Designing an antibody Fv against a DUF4258 domain-containing protein

The target is a DUF4258 domain-containing protein from Candidatus Gottesmanbacteria.

Target sequence (its residues carry no prefix): MMKIRYTKHAALEKLAILEQHNFVVTRRQIREIIFRPDHQEPGKHPFQFIASKQVDERHILRVVYRKDDDIIIVITFYPAEIGRYY

Starting Fv (heavy chain H: and light chain L:, each numbered sequentially): VH: QVQLQQSGAELVKPGASVKLSCKASGYTSPNSFMQWVKQRPGQGLEWIGEIDVADDETNYNQKFKGKATLTVDTSSSTAYMQLSSLTSEDSAVYYCANHYMTSIYWGQGTTLTVSS VL: DVVMTQTPLSLPVSLGDQASISCRSSQSLLQIDGNILLHWYLQKPGQSPKLLIYKVSIRHSGVPDRFSGSGSGTDFTLKISRVEAEDLGVYFCSQDSIDSSTFGGGTKLEIK

Modelled complex:
Amino acid sequence: MMKIRYTKHAALEKLAILEQHNFVVTRRQIREIIFRPDHQEPGKHPFQFIASKQVDERHILRVVYRKDDDIIIVITFYPAEIGRYY
Amino acid sequence: QVQLQQSGAELVKPGASVKLSCKASGYTSPNSFMQWVKQRPGQGLEWIGEIDVADDETNYNQKFKGKATLTVDTSSSTAYMQLSSLTSEDSAVYYCANHYMTSIYWGQGTTLTVSS
Amino acid sequence: DVVMTQTPLSLPVSLGDQASISCRSSQSLLQIDGNILLHWYLQKPGQSPKLLIYKVSIRHSGVPDRFSGSGSGTDFTLKISRVEAEDLGVYFCSQDSIDSSTFGGGTKLEIK
């Protein structure tokens, strides 16, 4: 099982900011999006990926992560409207 | 404002184990990291490790692997550090520090004395 | 392992002086997400450390504006524009990586 680690920004600041805007994101949801995405594409850098999944009637959640051998590093995530990216 | 209350001073014999506690108040959030730091008299600060409160994942300074074990009990908002196989080198003040959002809050410290 | 080197080790001042403390890392602190998790603390005698500056330059709530942090890459500076008696103590920097943290050795701010 690949281990998931978070940048401190992703784990601490990003989750809190989204919650303050009434968009609650859980670590379980982030894990599900990474391993069972609706859509996945390469990111800007080698071994970087963006996984997307619908999370409510109007939104997808996009998770930016990097694979580094046996670990996944979550860099950031953000909501978007359905259809904006795919 | 987060406040951290650490357990009281400990006097223990070599070879024993001890479990130090750090209780958070003022708020409780799974989106935080609890860190532990050692400070010997006349020496600087030494990072022992951290526990991600949200998923119990730990990171340890290699020097403290096998020495320290970090846990949390979210129902009581309390983090623990167990130190095993104590020697006089373990005599120090131990701090907990909680990284929450854009701040880091420190406990008052627990003095551990290992004496034969 | 990231080594943090602070200078000076001791900084004698008169009240009202400017003070400048340097923290240098053995490698760039720029993380994959663009953040630099370099923090400054003050430990007064008999007290636990207290956060002064978060992420290079962000003053913690309640910290006077005479404290400022700056830097990039491997070189970071804490400045105190007018030292007051309450500012005396040991200052140290720290860095956070994905899986570890490192503290600088400390700088004692004391009266001449």

All structures and binding effects described here are predicted by computation, and none has been measured.

Problem: What does the replacement H:D52S in CDR-H2 do to the starting design, which is the current lead?

Solution: It is predicted to be very harmful. The aspartate forms a salt bridge with R27 on a target helix, and with serine the variant has no reliable bound pose. A neutral hydroxyl probably cannot stand in for a carboxylate beside this arginine.

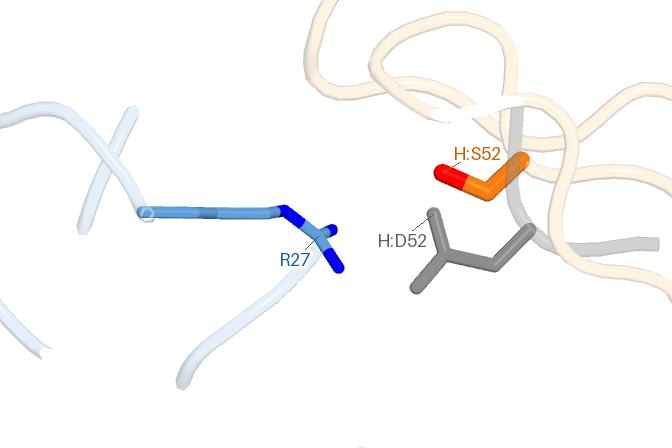
H:D52S beside target R27, with the old side chain in gray, the new one in orange and target residues in blue. Dashes in these pictures mark polar contacts in a single prediction; the discussion ignores those that don't recur across predictions.

Problem: How does H:H99R + H:T102N + L:D33Y, spanning CDR-H3 and CDR-L1, compare with the current lead?

Solution: The modelled interface deteriorates sharply. In the lead, H:H99 rests against K8 and L12, H:T102 touches E13, and L:D33 hydrogen-bonds to T7. The variant cannot be placed with confidence. An arginine near K8 may be repelled, and tyrosine may crowd T7, but the effects cannot be separated.

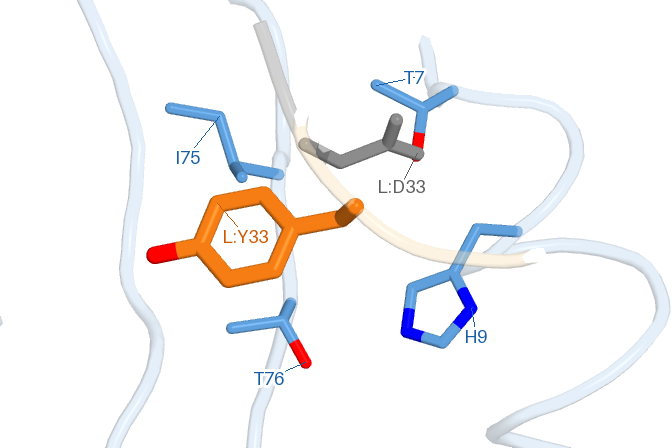
L:D33Y with target T7, H9, I75 and T76.

Problem: What follows from H:N31L + H:N59L + L:K55F, in CDR-H1, CDR-H2 and CDR-L2?

Solution: The combination is predicted to be strongly harmful, leaving no dependable pose. H:N31 originally lies against L15, H:N59 hydrogen-bonds to R5, and L:K55 pairs with E13. The hydrophobic newcomers can supply neither that hydrogen bond nor that salt bridge, which plausibly contributes to the loss.

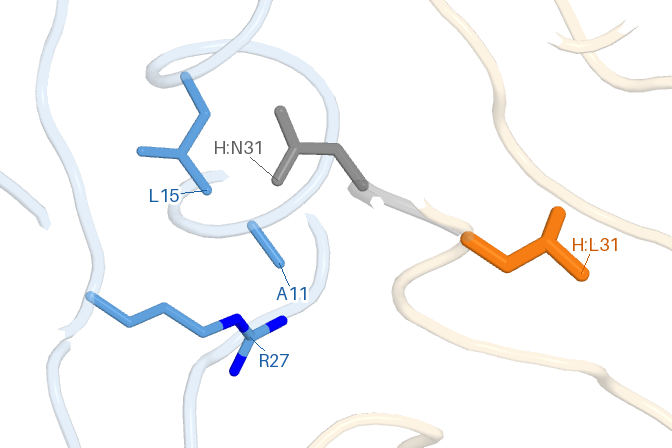
H:N31L with target A11, L15 and R27.

Problem: How does the design respond to H:F33L + H:E50D + H:A54F, in CDR-H1 and CDR-H2?

Solution: Its modelled interface deteriorates badly, and the docking becomes uncertain. In the lead, the H:F33 ring covers K8, A11 and L12 on a target helix, H:E50 forms a salt bridge with K8, and H:A54 sits against R27. Leucine offers less surface, aspartate has less reach, and phenylalanine needs far more room than alanine. Any of these could be responsible.

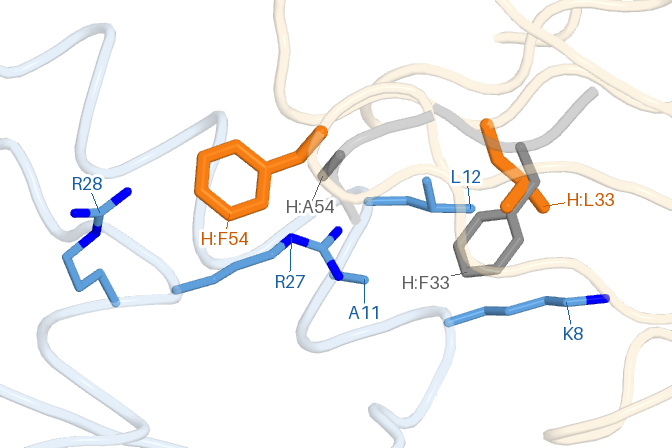
H:F33L + H:A54F with target K8, A11, L12, R27 and R28.

Problem: What is the effect of H:E50W alone?

Solution: It is predicted to be harmful. The glutamate's salt bridge with K8 gives way to tryptophan packing against the lysine, while L:D96 takes over as K8's charged partner. That substitute pairing may be why the complex keeps a defined pose, but it apparently does not repay the loss.

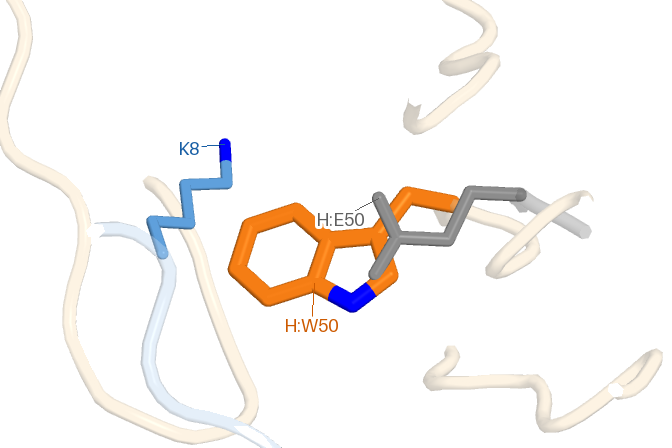
H:E50W beside target K8.

Problem: What happens with H:E50K at the same position?

Solution: Here the modelled interface deteriorates severely, and no convincing pose remains. The replacement removes the salt bridge and puts a positive charge where K8 had a negative partner. Repulsion would explain why lysine fares even worse than neutral tryptophan.

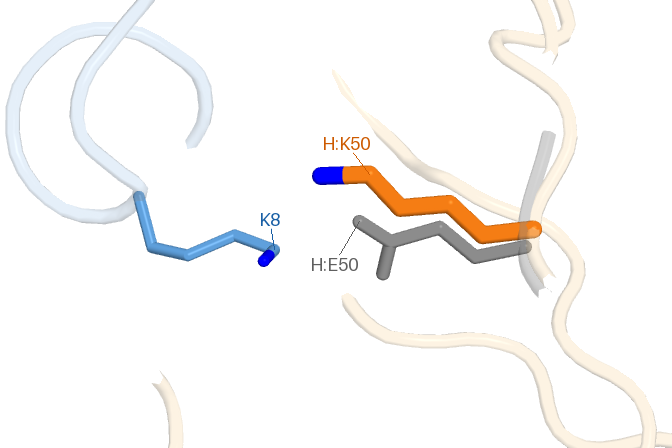
H:E50K near target K8, with the variant superimposed on the lead's pose.

Problem: How does H:D55Y, in CDR-H2, fare?

Solution: This replacement is predicted to be very harmful. H:D55 joins H:D52 in pairing with R27, and the tyrosine variant has no trustworthy placement. Although an aromatic ring can stack on arginine, this site seems to prefer a compact acid.

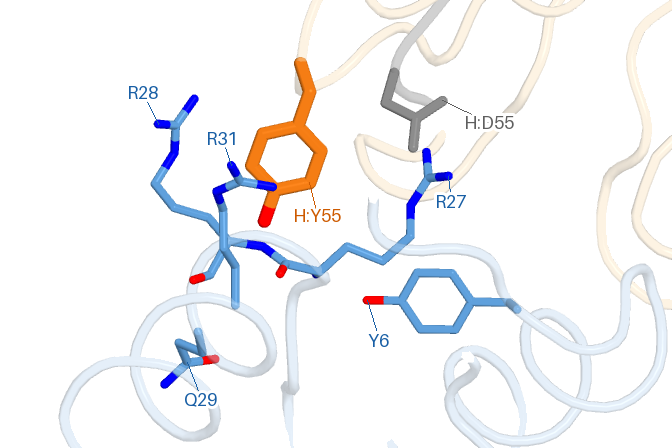
H:D55Y with target Y6, R27, R28, Q29 and R31.

Problem: What comes of H:E57D + H:M101V + L:S97N, in CDR-H2, CDR-H3 and CDR-L3?

Solution: The modelled interface improves. Glutamate at H:57 paired only with K3, whereas aspartate packs against K3 and forms salt bridges with both K3 and R5 on a target strand. The neighbouring H:T58 backbone also gains a hydrogen bond to R5. At H:101, methionine's contact with A16 becomes a valine contact with I17. L:S97 only grazed K8, and the asparagine makes no lasting contact.

The shorter acid may fit better between the basic side chains, though the credit belongs to the set. This variant becomes the current lead, and all three replacements carry forward.

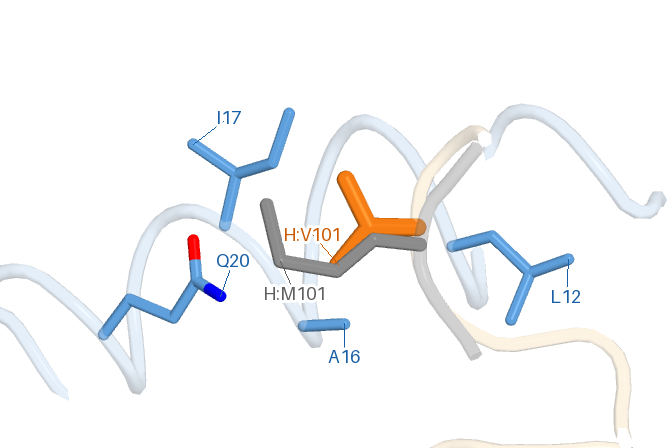
H:M101V with target L12, A16, I17 and Q20.

Problem: What does H:Y27H, in CDR-H1, change?

Solution: It is predicted to be harmless, with no clear gain. Tyrosine only brushes Q20, and histidine makes no consistent contact, so little seems to be at stake here. The current lead keeps its tyrosine.

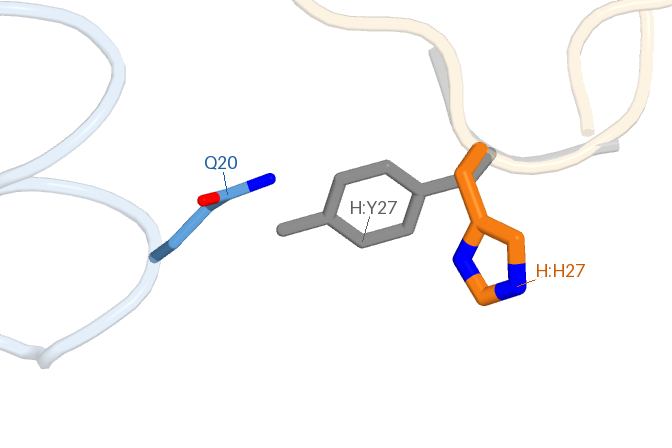
H:Y27H near target Q20.

Problem: How does H:E50R + L:N35E + L:I98L, in CDR-H2, CDR-L1 and CDR-L3, perform?

Solution: The modelled interface deteriorates greatly, with no reliable pose to inspect. In the lead, H:E50 pairs with K8, L:N35 lightly touches H9 and E13, and L:I98 lies against R5, T7 and I73. Arginine repeats the charge reversal of H:E50K, making it a likely cause, though a new glutamate near E13 could add repulsion of its own.

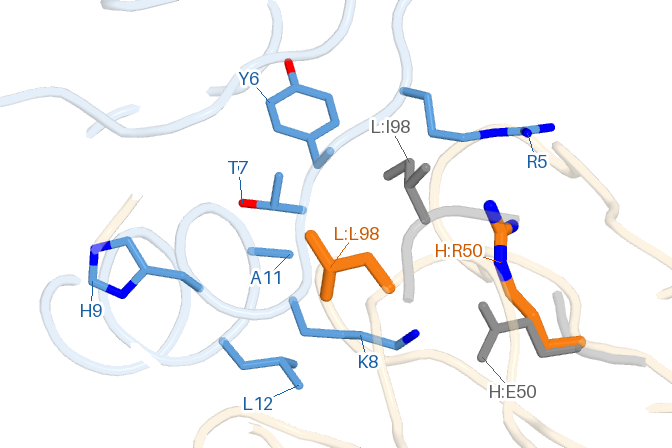
L:I98L + H:E50R with target R5, Y6, T7, K8, H9, A11 and L12, the variant superimposed on the lead's pose.

Problem: What results from H:F33W + H:D57E + L:I98L?

Solution: This set is predicted to be harmful. Tryptophan keeps the phenylalanine's contacts with K8 and L12 but loses A11. Glutamate at H:57 holds K3 but lets go of R5. Leucine at L:98 still meets T7 and I73, while packing on R5 gives way to a backbone hydrogen bond.

Elsewhere, H:V101 gains A16 and L:D99 pairs with R5, but the hydrogen bonds from H:N31 to E19 and from H:T58 to R5 disappear, as does H:H99 packing on K8. Even conservative replacements seem able to disturb the fit, though none can be singled out.

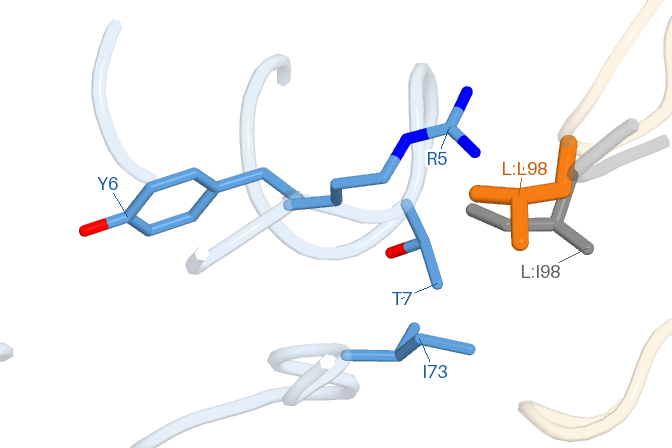
L:I98L with target R5, Y6, T7 and I73.

Problem: What does H:N31L do on its own?

Solution: The predicted effect is very harmful, and the pose is no longer well defined. In the current lead, the asparagine lies against L15 and A16 and hydrogen-bonds to E19. Leucine is similar in size but has no polar side-chain group, which suggests that this position needs hydrogen bonding as well as packing.

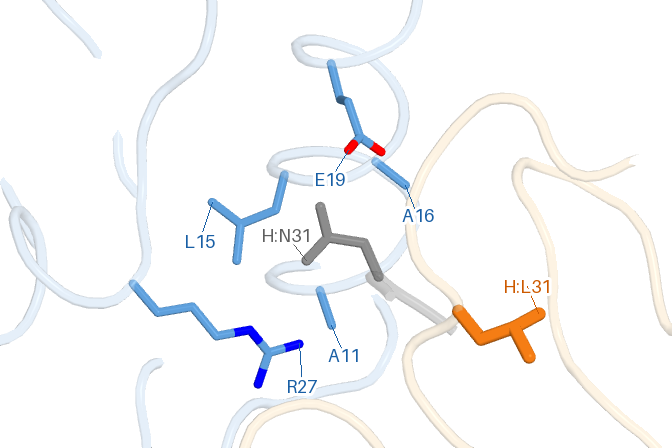
H:N31L with target A11, L15, A16, E19 and R27, the variant superimposed on the lead's pose.

Problem: How does the current lead respond to H:D52G?

Solution: Its modelled interface deteriorates drastically, leaving no confident placement. Glycine removes the side chain that pairs with R27 and may also loosen the loop. Since serine fared similarly, the missing carboxylate is the simplest shared explanation.

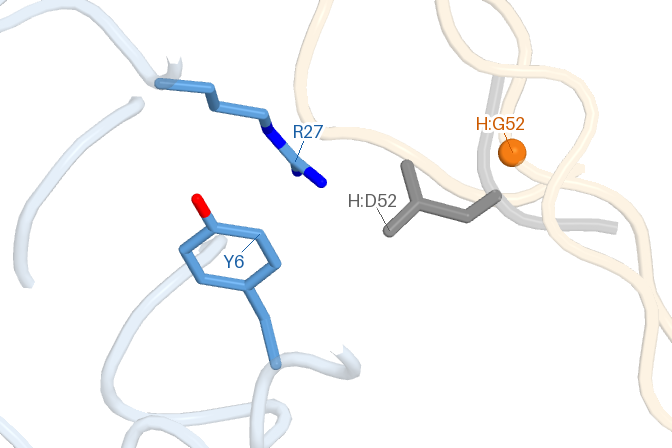
H:D52G with target Y6 and R27, the variant superimposed on the lead's pose.

Problem: What is the effect of H:S32N, in CDR-H1?

Solution: It is predicted to be helpful. Serine and asparagine both make only glancing contact with L12, so direct contacts do not explain the gain. Nearby H:S29 now packs against A16, while the H:T58 hydrogen bond to R5 and H:H99 packing on L12 are lost. The asparagine may subtly reshape its loop. H:S32N is carried into the new current lead.

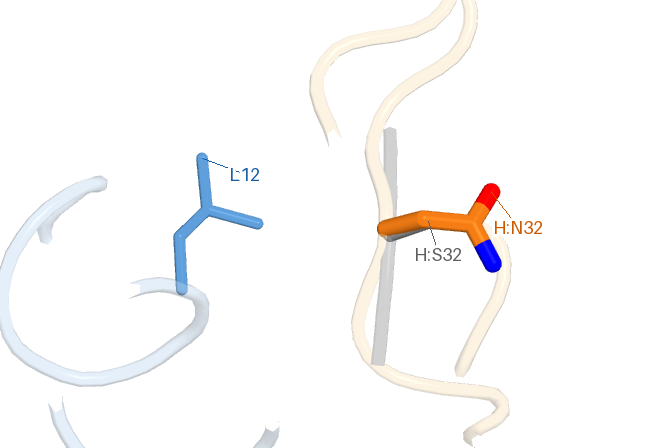
H:S32N beside target L12.

Problem: How does H:P30T + H:V101G + L:L30V, in CDR-H1, CDR-H3 and CDR-L1, compare?

Solution: The modelled interface is about as good as before. H:P30 only skims E19, threonine there makes no steady contact, and neither residue at L:30 engages the target. Glycine at H:101 trades valine's packing on I17 for faint contacts with L12 and I17. H:Y100 gains a hydrogen bond to Q20, while H:S29 loses its packing on A16. These changes may offset one another, and the current lead stays.

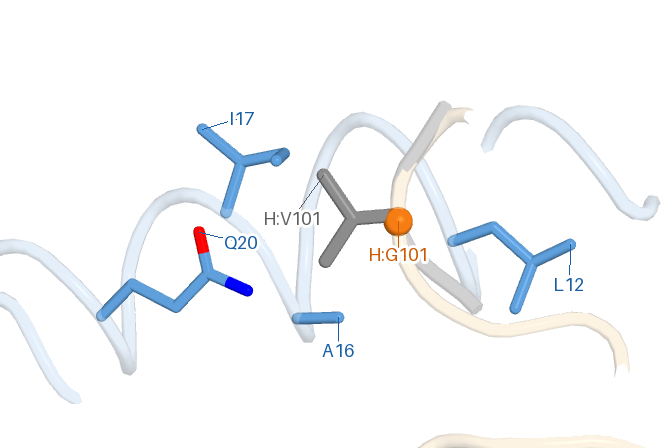
H:V101G with target L12, A16, I17 and Q20.

Problem: What follows from H:N31Y + H:D57E + H:V101L?

Solution: Together they are predicted to be strongly harmful. H:N31, which in this lead hydrogen-bonds to R27 and packs on L15 and A16, keeps only L15 as a tyrosine. Glutamate at H:57 again loses R5. Leucine at H:101 gives up I17 and merely brushes L12, E13 and A16.

H:S29 also loses A16 and its hydrogen bond to E19, and L:I98 leaves T7. New contacts from H:H99 to L12, L:I32 to I73 and L:D33 to T7 do not compensate. The result is consistent with a preference for short polar side chains at H:31 and H:57, without isolating either.

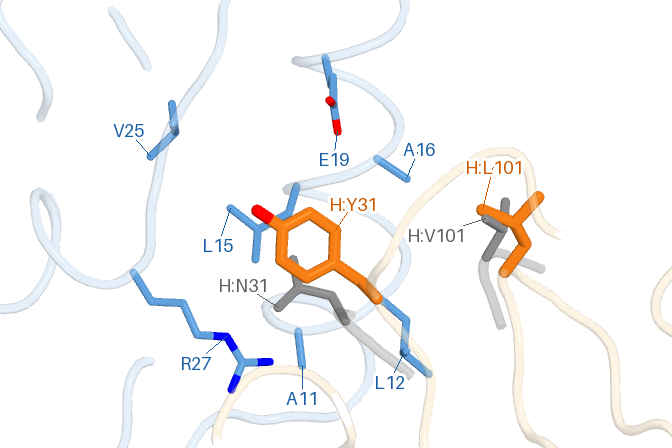
H:N31Y + H:V101L with target A11, L12, L15, A16, E19, V25 and R27.

Problem: What does H:N32Y + H:A54Y + L:D96W, in CDR-H1, CDR-H2 and CDR-L3, do?

Solution: The modelled interface deteriorates markedly. Tyrosine at H:54 packs on R27 as alanine did, while H:Y32 and L:W96 lose their predecessors' light contacts with L12 and K8, respectively. CDR-L1 gains contacts with T7 and H9, but H:S29 loses A16 and its hydrogen bond to E19, and H:N31 loses A16. The added bulk may shift CDR-H1 away from the target helix. The current lead is kept.

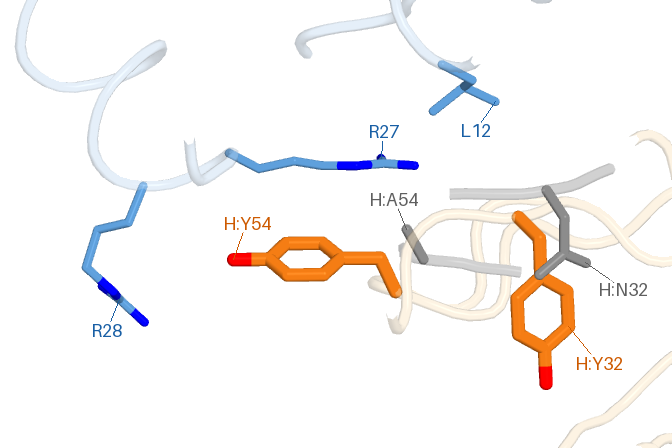
H:A54Y + H:N32Y with target L12, R27 and R28.

The best design overall is the starting Fv with H:S32N + H:E57D + H:M101V + L:S97N. It is predicted to be far better than the start, with a confidently modelled interface.

Final sequences: VH: QVQLQQSGAELVKPGASVKLSCKASGYTSPNNFMQWVKQRPGQGLEWIGEIDVADDDTNYNQKFKGKATLTVDTSSSTAYMQLSSLTSEDSAVYYCANHYVTSIYWGQGTTLTVSS VL: DVVMTQTPLSLPVSLGDQASISCRSSQSLLQIDGNILLHWYLQKPGQSPKLLIYKVSIRHSGVPDRFSGSGSGTDFTLKISRVEAEDLGVYFCSQDNIDSSTFGGGTKLEIK

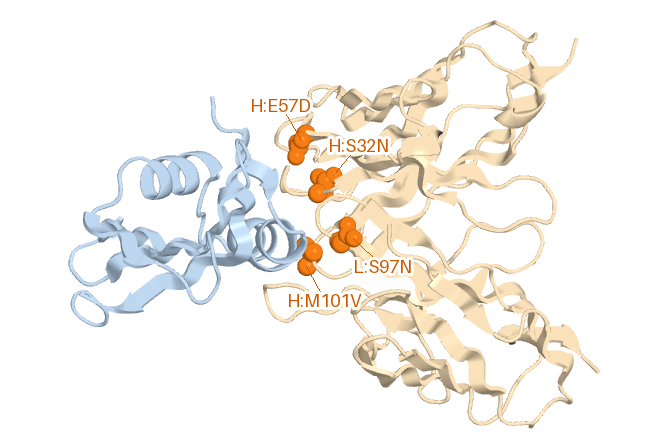
The whole final complex, with the target in pale blue, the binder in pale orange and side chains that differ from the start as orange spheres.

For this target, the predictions favor acidic side chains facing its basic residues: aspartates at H:52 and H:55 for R27, and glutamate at H:50 for K8. Aspartate at H:57, reaching K3 and R5, also appears favorable, although it was changed only alongside other positions. In CDR-H1 they favor asparagine at H:31, where it both packs and hydrogen-bonds, and at H:32, where its benefit seems indirect.

The final model also uses H:F33 against K8, A11 and L12, L:I98 against R5, T7 and I73, and the polar pairs of H:S29 with E19, H:N59 with R5 and L:K55 with E13. These are worth preserving, though none was tested alone. H:27 tolerates histidine, and H:30, H:101 and L:30 tolerate the combination tried. The predictions argue against removing the acids that face K8 and R27, putting a positive charge at H:50, placing leucine at H:31, or adding several bulky aromatic residues at once.